# Editing a minibinder against a Streptomyces DUF3499 protein

The target was a DUF3499 domain-containing protein from Streptomyces.

Target sequence: MDRQQILDSRDWEPGICFRHPCKGEVSTAHVETIRPPAGGIQDIRACEECVLAMEEERAAARLRLAEGADRAPHGGS

Starting binder sequence: GKLEIEDLEVVPFPSKNPNARNYIVRIRIRGFTLYLFVDLSSGKLELYFIDKLPHAVISYEEIDVEEIKREVRRKLAQ

Modelled complex:
């Protein structure tokens, strides 16, 4: 999936990026909704840079998993 | 056995509620970076894994949640 497709699949609104709260309000996409029992709903959002990084991290994680499956674990000794 | 937590970082997370005690916690496990939302507003530490990686990549059941809670409390007490 290319960069434009990743970005176009989301609704962008002002918010705080969960990975970079110090940036303040920037354009963000929804990541997840958390409903603590105390009733404080939390809308976890990510900026454009982080959305792209999250997709790359998932791709890299899949590659590391595939590489581990192809390599025998270092067995005993 | 439980996966080893290689690093843990606690960052305040802003809220419009001035009584909120919310944090993002970043941990490293087996070379992956995982994020948690931590809510300490009630005085009890509640944590939620966010942006979870696929289960085939990492088994969240093997993560020592009690160790995470202890380390978060330790860092916040400093």
């Amino acid at each position: 999936m290319d960069r434009q497709q990743i970005l176009d699949s989301r609704d962008w609104e002002p918010g705080i990026c969960f990975r970079h709260p110090c940036k303040g309000e920037v354009s963000t996409a929804h990541v997840e909704t958390i409903r603590p029992p105390a009733g404080g709903i939390q809308d976890i959002r990510a900026c454009e840079e982080c959305v792209l990084a999250m997709e790359e991290e998932r791709a890299a994680a899949r590659l590391r998993l595939a590489e581990g499956a192809d390599r025998a674990p270092h067995g005993g000794s | 056995g439980k996966l080893e937590i290689e690093d843990l970082e606690v960052v305040p997370f802003p809220s419009k509620n001035p009584n909120a005690r919310n944090y993002i916690v970043r941990i490293r496990i087996r070379g992956f970076t995982l994020y948690l939302f931590v809510d300490l507003s009630s005085g009890k530490l509640e944590l939620y894994f966010i942006d979870k990686l696929p289960h085939a990549v990492i088994s969240y059941e093997e993560i020592d949640v009690e160790e995470i809670k202890r380390e978060v409390r330790r860092k916040l007490a400093q």

All structures were computed, and every verdict on binding is a prediction from the modeled interface rather than a measurement.

## The binder's helix and strands

Variant 1, L53->E in the binder's first helix, was predicted to impair binding relative to the starting design, which remained the baseline. Leucine had only grazed target R58, whereas glutamate packed against it and formed a salt bridge with target R62. However, binder D51 lost its salt bridge to target R19, and binder I50 left target E32 and I34. Those losses may have outweighed the new charge pair.

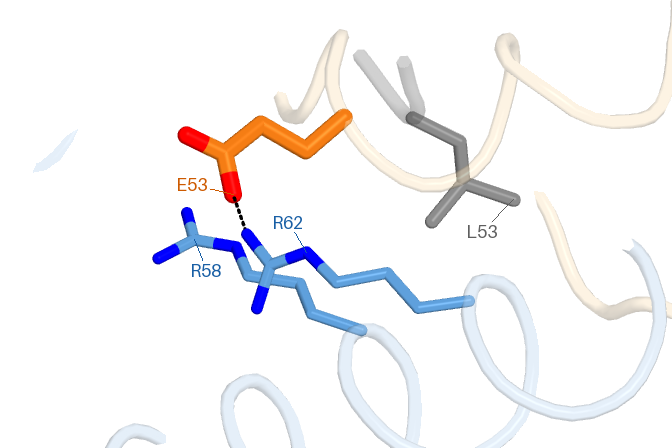
L53->E beside target R58 and R62, with the old side chain gray, the new one orange and target residues blue. Dashes in these pictures mark polar contacts in a single prediction; only those that persist from model to model count as bonds in the text.

Variant 2 combined D39->E in strand 3 with Y48->T and F49->P in strand 4, and was favored by the calculation. Aspartate had made no lasting contact, but glutamate lay against target P36 and A38 and hydrogen-bonded to the backbone of target A38 and G39. Its extra methylene plausibly supplied the reach. Threonine kept tyrosine's contact with target I34 but not P36, and position 49 stayed peripheral. No edit was isolated, and all three entered the baseline.

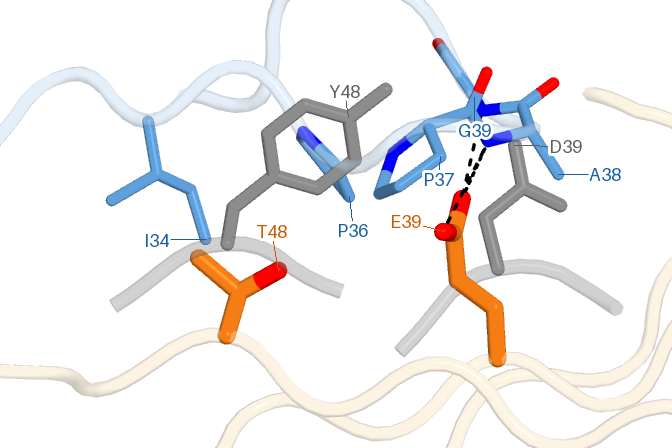
Y48->T and D39->E with target I34 and the P36 to G39 loop.

Variant 3, V11->M in strand 1, was predicted to stabilize the complex and was carried forward. Both side chains rested on target P21, so the contacts did not explain the gain. The longer, more flexible methionine may have fitted the proline ring more closely.

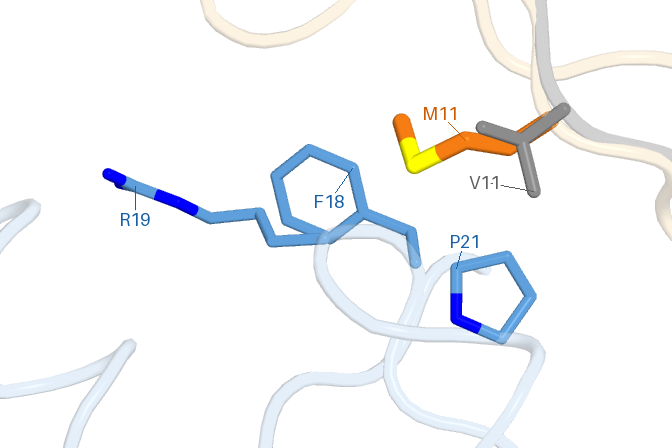
V11->M near target F18, R19 and P21.

## The loop before the helix and the patch around target F18

Variant 4 carried T48->A in strand 4, D51->P in the following loop and K52->I in the helix, and was inferior by the score. Isoleucine, replacing a largely unengaged lysine, reached target F18 and M54 and made a backbone hydrogen bond to target R58. But alanine lost target I34, and proline gave up aspartate's salt bridge to target R58 and backbone hydrogen bond to target E32. The added nonpolar contact apparently could not compensate.

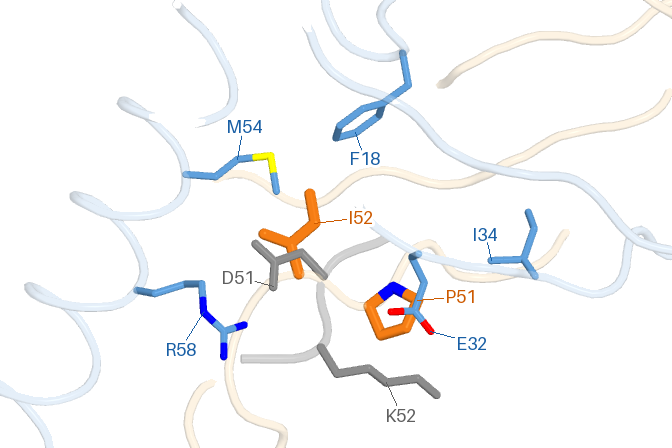
D51->P and K52->I among target F18, E32, I34, M54 and R58.

Variant 5, Y35->W in strand 3, left predicted binding essentially unchanged and was not adopted. Tryptophan covered target F18 and R19 as tyrosine had, without the hydrogen bond to R19. A broad aromatic face seemed able to stand in for that bond.

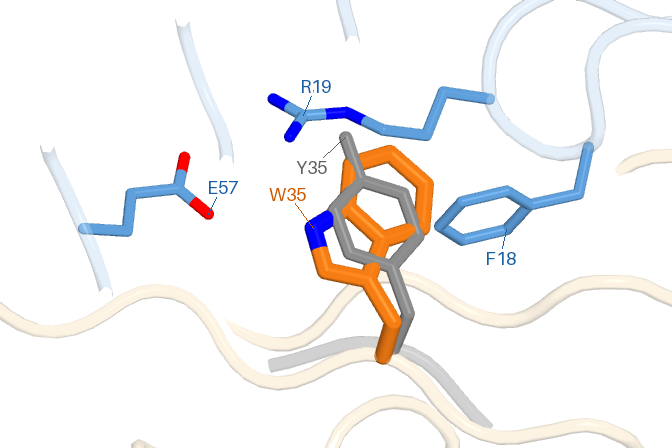
Y35->W with target F18, R19 and E57.

Variant 6 paired the loop edits F13->L and D51->E and was expected to be a weaker binder. Phenylalanine had spanned target I16, F18 and P21, while leucine reached only P21. Glutamate kept the backbone hydrogen bond to target E32, but lost target M54 and the R58 salt bridge, and brought its charge near that same acidic E32. Either edit could have been responsible, conservative as both looked.

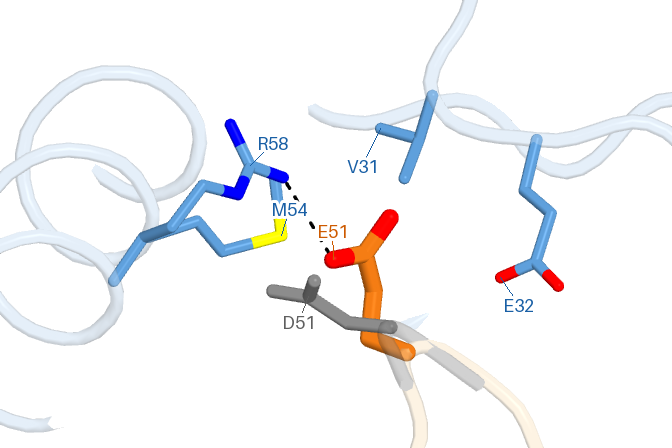
D51->E with target V31, E32, M54 and R58.

## The target's helix and loops

With I24->A in strand 2 and L53->Y and V57->I in the helix, variant 7 was strongly disfavored by the calculation. Alanine still met target F18, tyrosine added target A61, and isoleucine dropped target R64. Farther away, binder M11 moved from target P21 to R19, binder F13 lost target I16, and binder D51 lost its backbone bond to target E32. Such scattered changes suggested a shift of the whole interface.

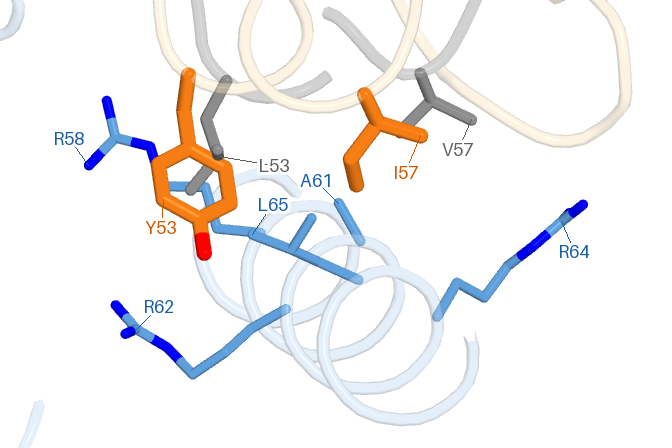
L53->Y and V57->I against target R58, A61, R62, R64 and L65.

Variant 8, R30->K in a loop plus E39->D in strand 3, was predicted to destabilize the complex greatly. The shorter aspartate only skimmed the target loop and lost the backbone hydrogen bonds to target A38 and G39. Lysine put a positive charge near target R64, which arginine had scarcely touched. Lost reach and repulsion may both have contributed.

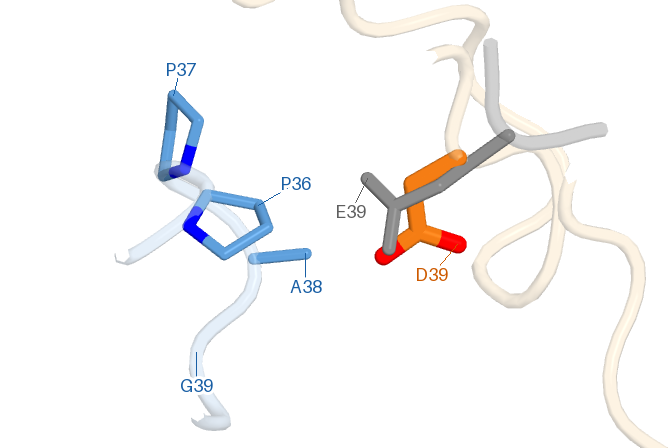
E39->D beside target P36, P37, A38 and G39.

Variant 9 brought together Y35->R, D51->N and V57->I, and was far inferior by the score. Arginine still lay on target F18 and R19, but set like charges side by side. Neutral asparagine lost the salt bridge to target R58, and isoleucine lost valine's contacts with target A61, R64 and L65. With three regions disturbed, the cost could not be apportioned.

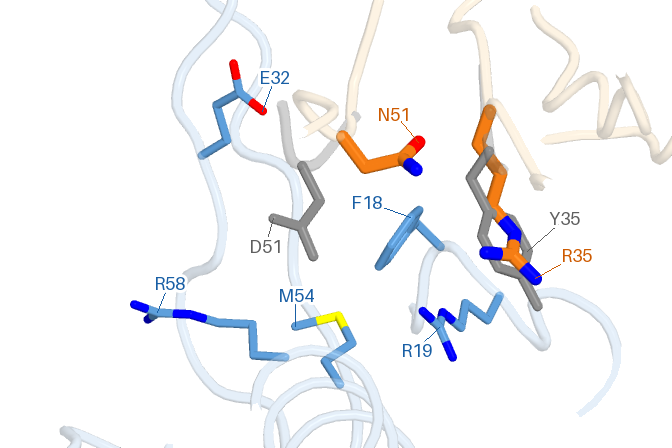
Y35->R and D51->N with target F18, R19, E32, M54 and R58.

The single edit E39->W, variant 10, was predicted to impair binding. Tryptophan touched target A38 but lost target P36 and glutamate's hydrogen bonds to the loop backbone. Binder E46 picked up a bond to the backbone of target A38, apparently too little to replace them.

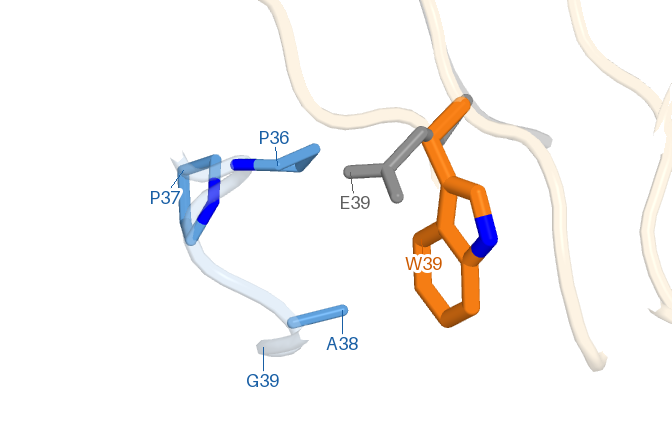
E39->W at the target loop from P36 to G39.

Variant 11, F32->Q in strand 3 with L53->Y in the helix, was about level with the baseline by the score and was not kept. Position 32 let go of target A61 and R64, and position 53 of target R58 and R62. Binder K52 gained packing and a backbone hydrogen bond with target E32. Either this offset the losses, or the lost contacts had contributed little.

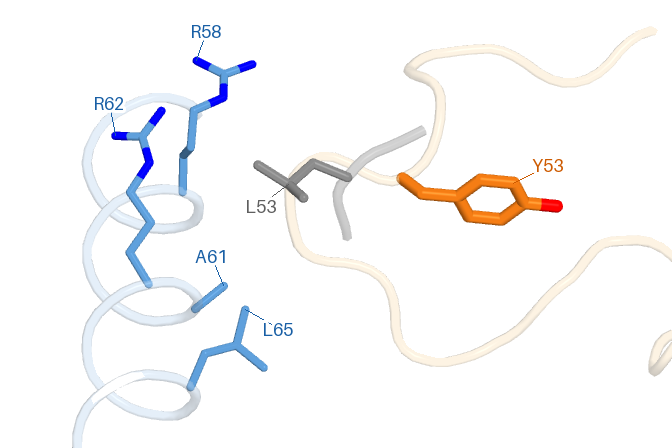
L53->Y near target R58, A61, R62 and L65.

Variant 12 introduced R30->E, Y35->E and the helix edit A56->L, and the calculation disfavored it. Binder E35 formed a salt bridge with target R19 and still met target F18. However, binder E30 found no stable partner, leucine lost alanine's contact with target L65, and binder D51 lost its backbone bond to target E32. As in variant 1, a new charge pair did not ensure a net gain.

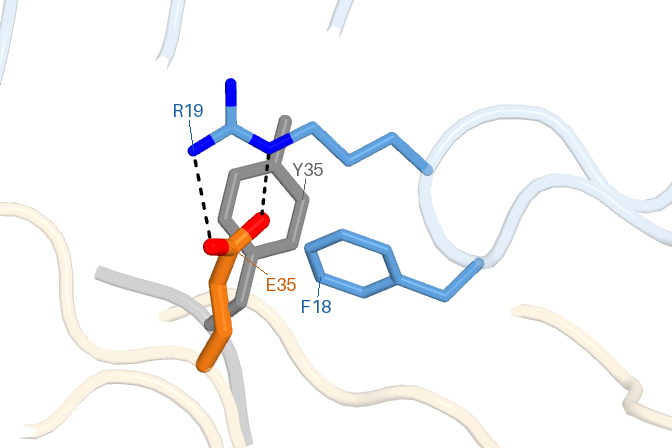
Y35->E against target F18 and R19.

Variant 13 restored three starting residues through M11->V, E39->D and P49->F, and was expected to be a weaker binder. Contacts at positions 11 and 49 were unchanged, while aspartate again failed to bond to the target loop. That pointed toward position 39, although variant 3 suggested that removing methionine also cost something.

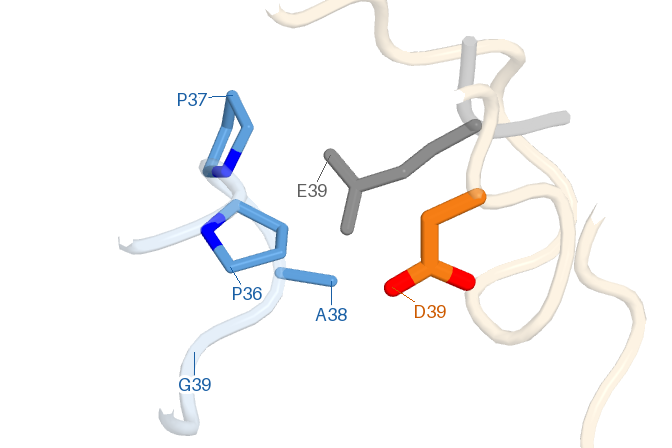
E39->D facing target P36, P37, A38 and G39.

Variant 14, A20->V in a loop and F32->V in strand 3, was superior by the score, and both edits joined the baseline. Binder V20 reached target A38, which alanine had not engaged. Binder V32 gave up phenylalanine's packing against target A61 and R64, retaining only a glancing touch on R64. The added nonpolar contact may have helped, but neither edit was tested alone.

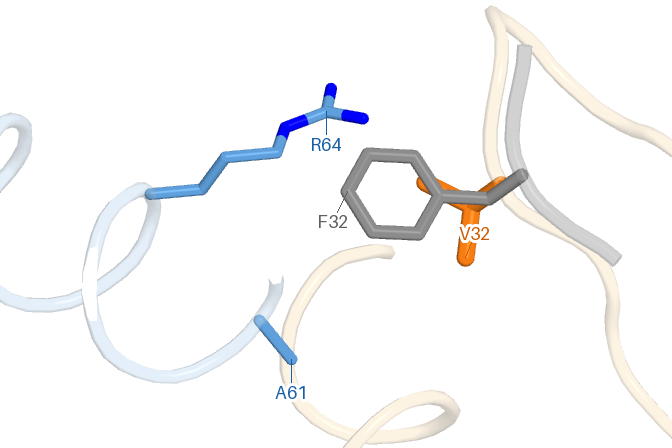
F32->V near target A61 and R64.

## The surfaces around target F18 and A38

Variant 15, Y35->V, was predicted to impair binding severely. Valine still touched target F18 but lost both packing and the hydrogen bond with target R19, and binder F13 slipped off target I16. Since tryptophan had been tolerated, this strand position appeared to need a side chain large enough to span target F18 and R19.

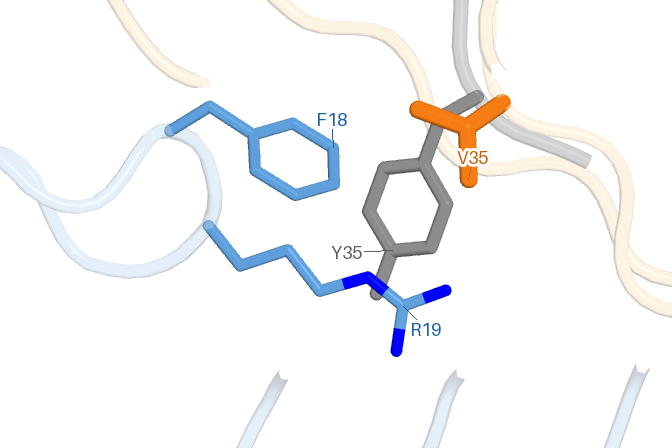
Y35->V beside target F18 and R19.

The loop edit F13->K, variant 16, was predicted to destabilize the complex. Lysine abandoned target I16, F18 and P21 and merely brushed target Q42, while binder M11 also lost target P21. A charged chain was probably a poor match for this nonpolar patch.

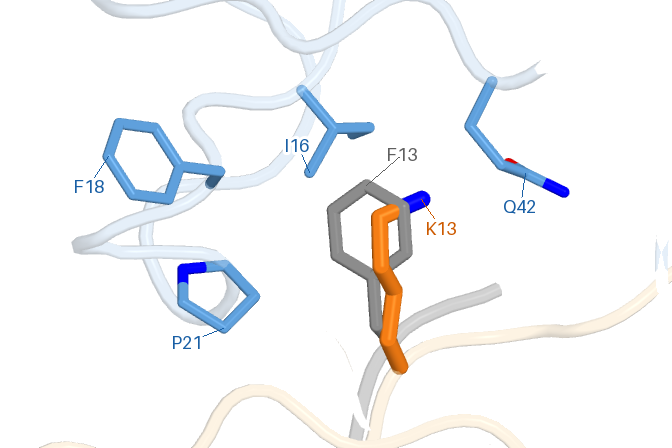
F13->K with target I16, F18, P21 and Q42.

Variant 17 combined the loop edits V20->A and I50->L with L53->A in the helix, and was inferior by the score. Leucine kept target F18 and I44 and added target I34. The alanines, however, surrendered packing against target A38, R58 and R62, and binder F13 lost target F18. The trimmed side chains may have cost more than leucine supplied, though leucine itself could have disturbed its neighbors.

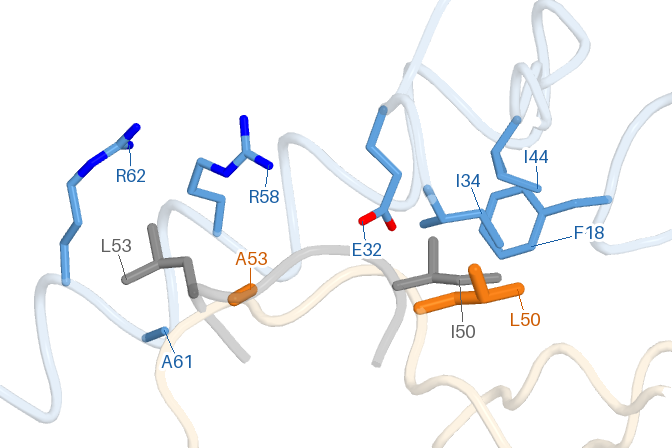
I50->L and L53->A with target F18, I34, I44, R58 and R62.

Variant 18 applied E39->W to the newer baseline and was disfavored by the calculation. This time tryptophan rested on target P36 and P37, but the backbone hydrogen bonds were again absent. Aromatic packing against prolines seemed a poor substitute for a carboxylate that could accept bonds from the loop's amides.

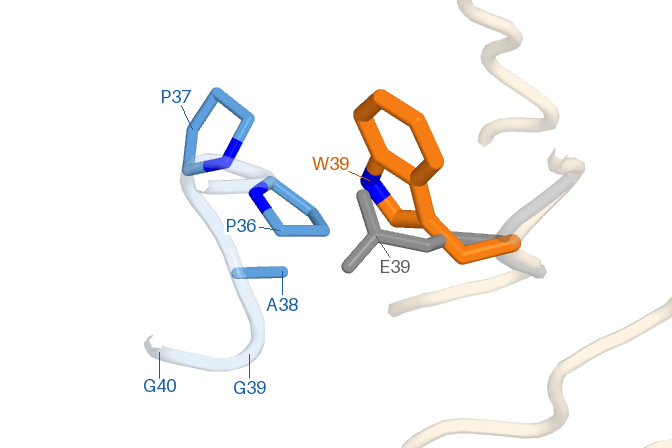
E39->W along the target loop from P36 to G40.

Variant 19 paired Y35->F with E39->D, both in strand 3, and was expected to be a much weaker binder. Phenylalanine preserved the packing but lacked the hydroxyl that had bonded to target R19. Aspartate held only target P36, and binder V20 lost target A38. Every variant containing E39->D had fared poorly, so the hydroxyl's own share remained uncertain.

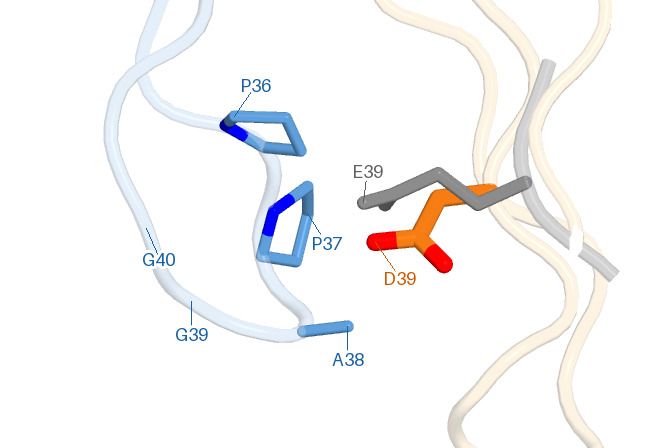
E39->D with target P36, P37, A38, G39 and G40.

## The whole interface

The best design was variant 14, carrying V11->M, A20->V, F32->V, D39->E, Y48->T and F49->P. It was predicted to bind far more strongly than the starting design, and its interface was modeled with confidence.

Final binder sequence: GKLEIEDLEVMPFPSKNPNVRNYIVRIRIRGVTLYLFVELSSGKLELTPIDKLPHAVISYEEIDVEEIKREVRRKLAQ

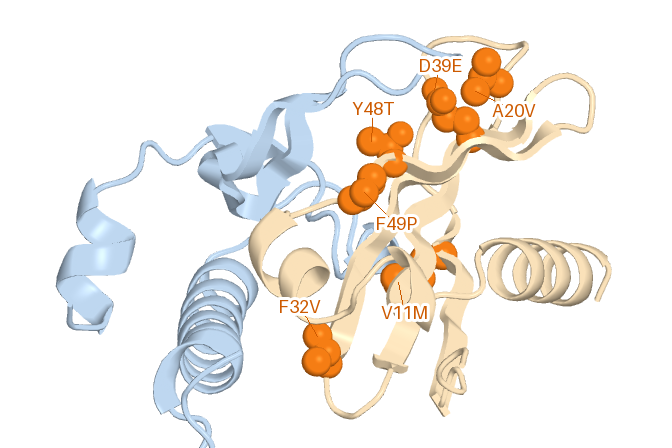
The final complex, with the target pale blue, the binder pale orange and side chains that differ from the start as orange spheres.

Around target I16, F18, R19 and P21, the predictions favored broad, mostly nonpolar coverage: methionine at binder position 11, phenylalanine at 13 and a large aromatic at 35, either tyrosine or tryptophan. Binder I24 and I50 also leaned on target F18, while binder F37 and T48 covered target I34.

At the target's P36 to G39 loop, they favored glutamate at binder position 39, long enough to hydrogen-bond to the backbone, accompanied by valine at 20. Toward the target's helix, they favored aspartate at binder position 51, which paired with target R58 and also made a backbone bond to target E32. Binder L53 and V57 supplied nonpolar packing there, although the evidence for L53 was mixed, and an aromatic at 32 appeared dispensable.

The calculations argued against a small side chain at binder position 35, lysine at 13, and aspartate or tryptophan at 39. Replacing binder D51 or V57 was also disfavored, though only tested alongside other edits. New salt bridges brought no predicted benefit in variants that lost established packing or hydrogen bonds elsewhere.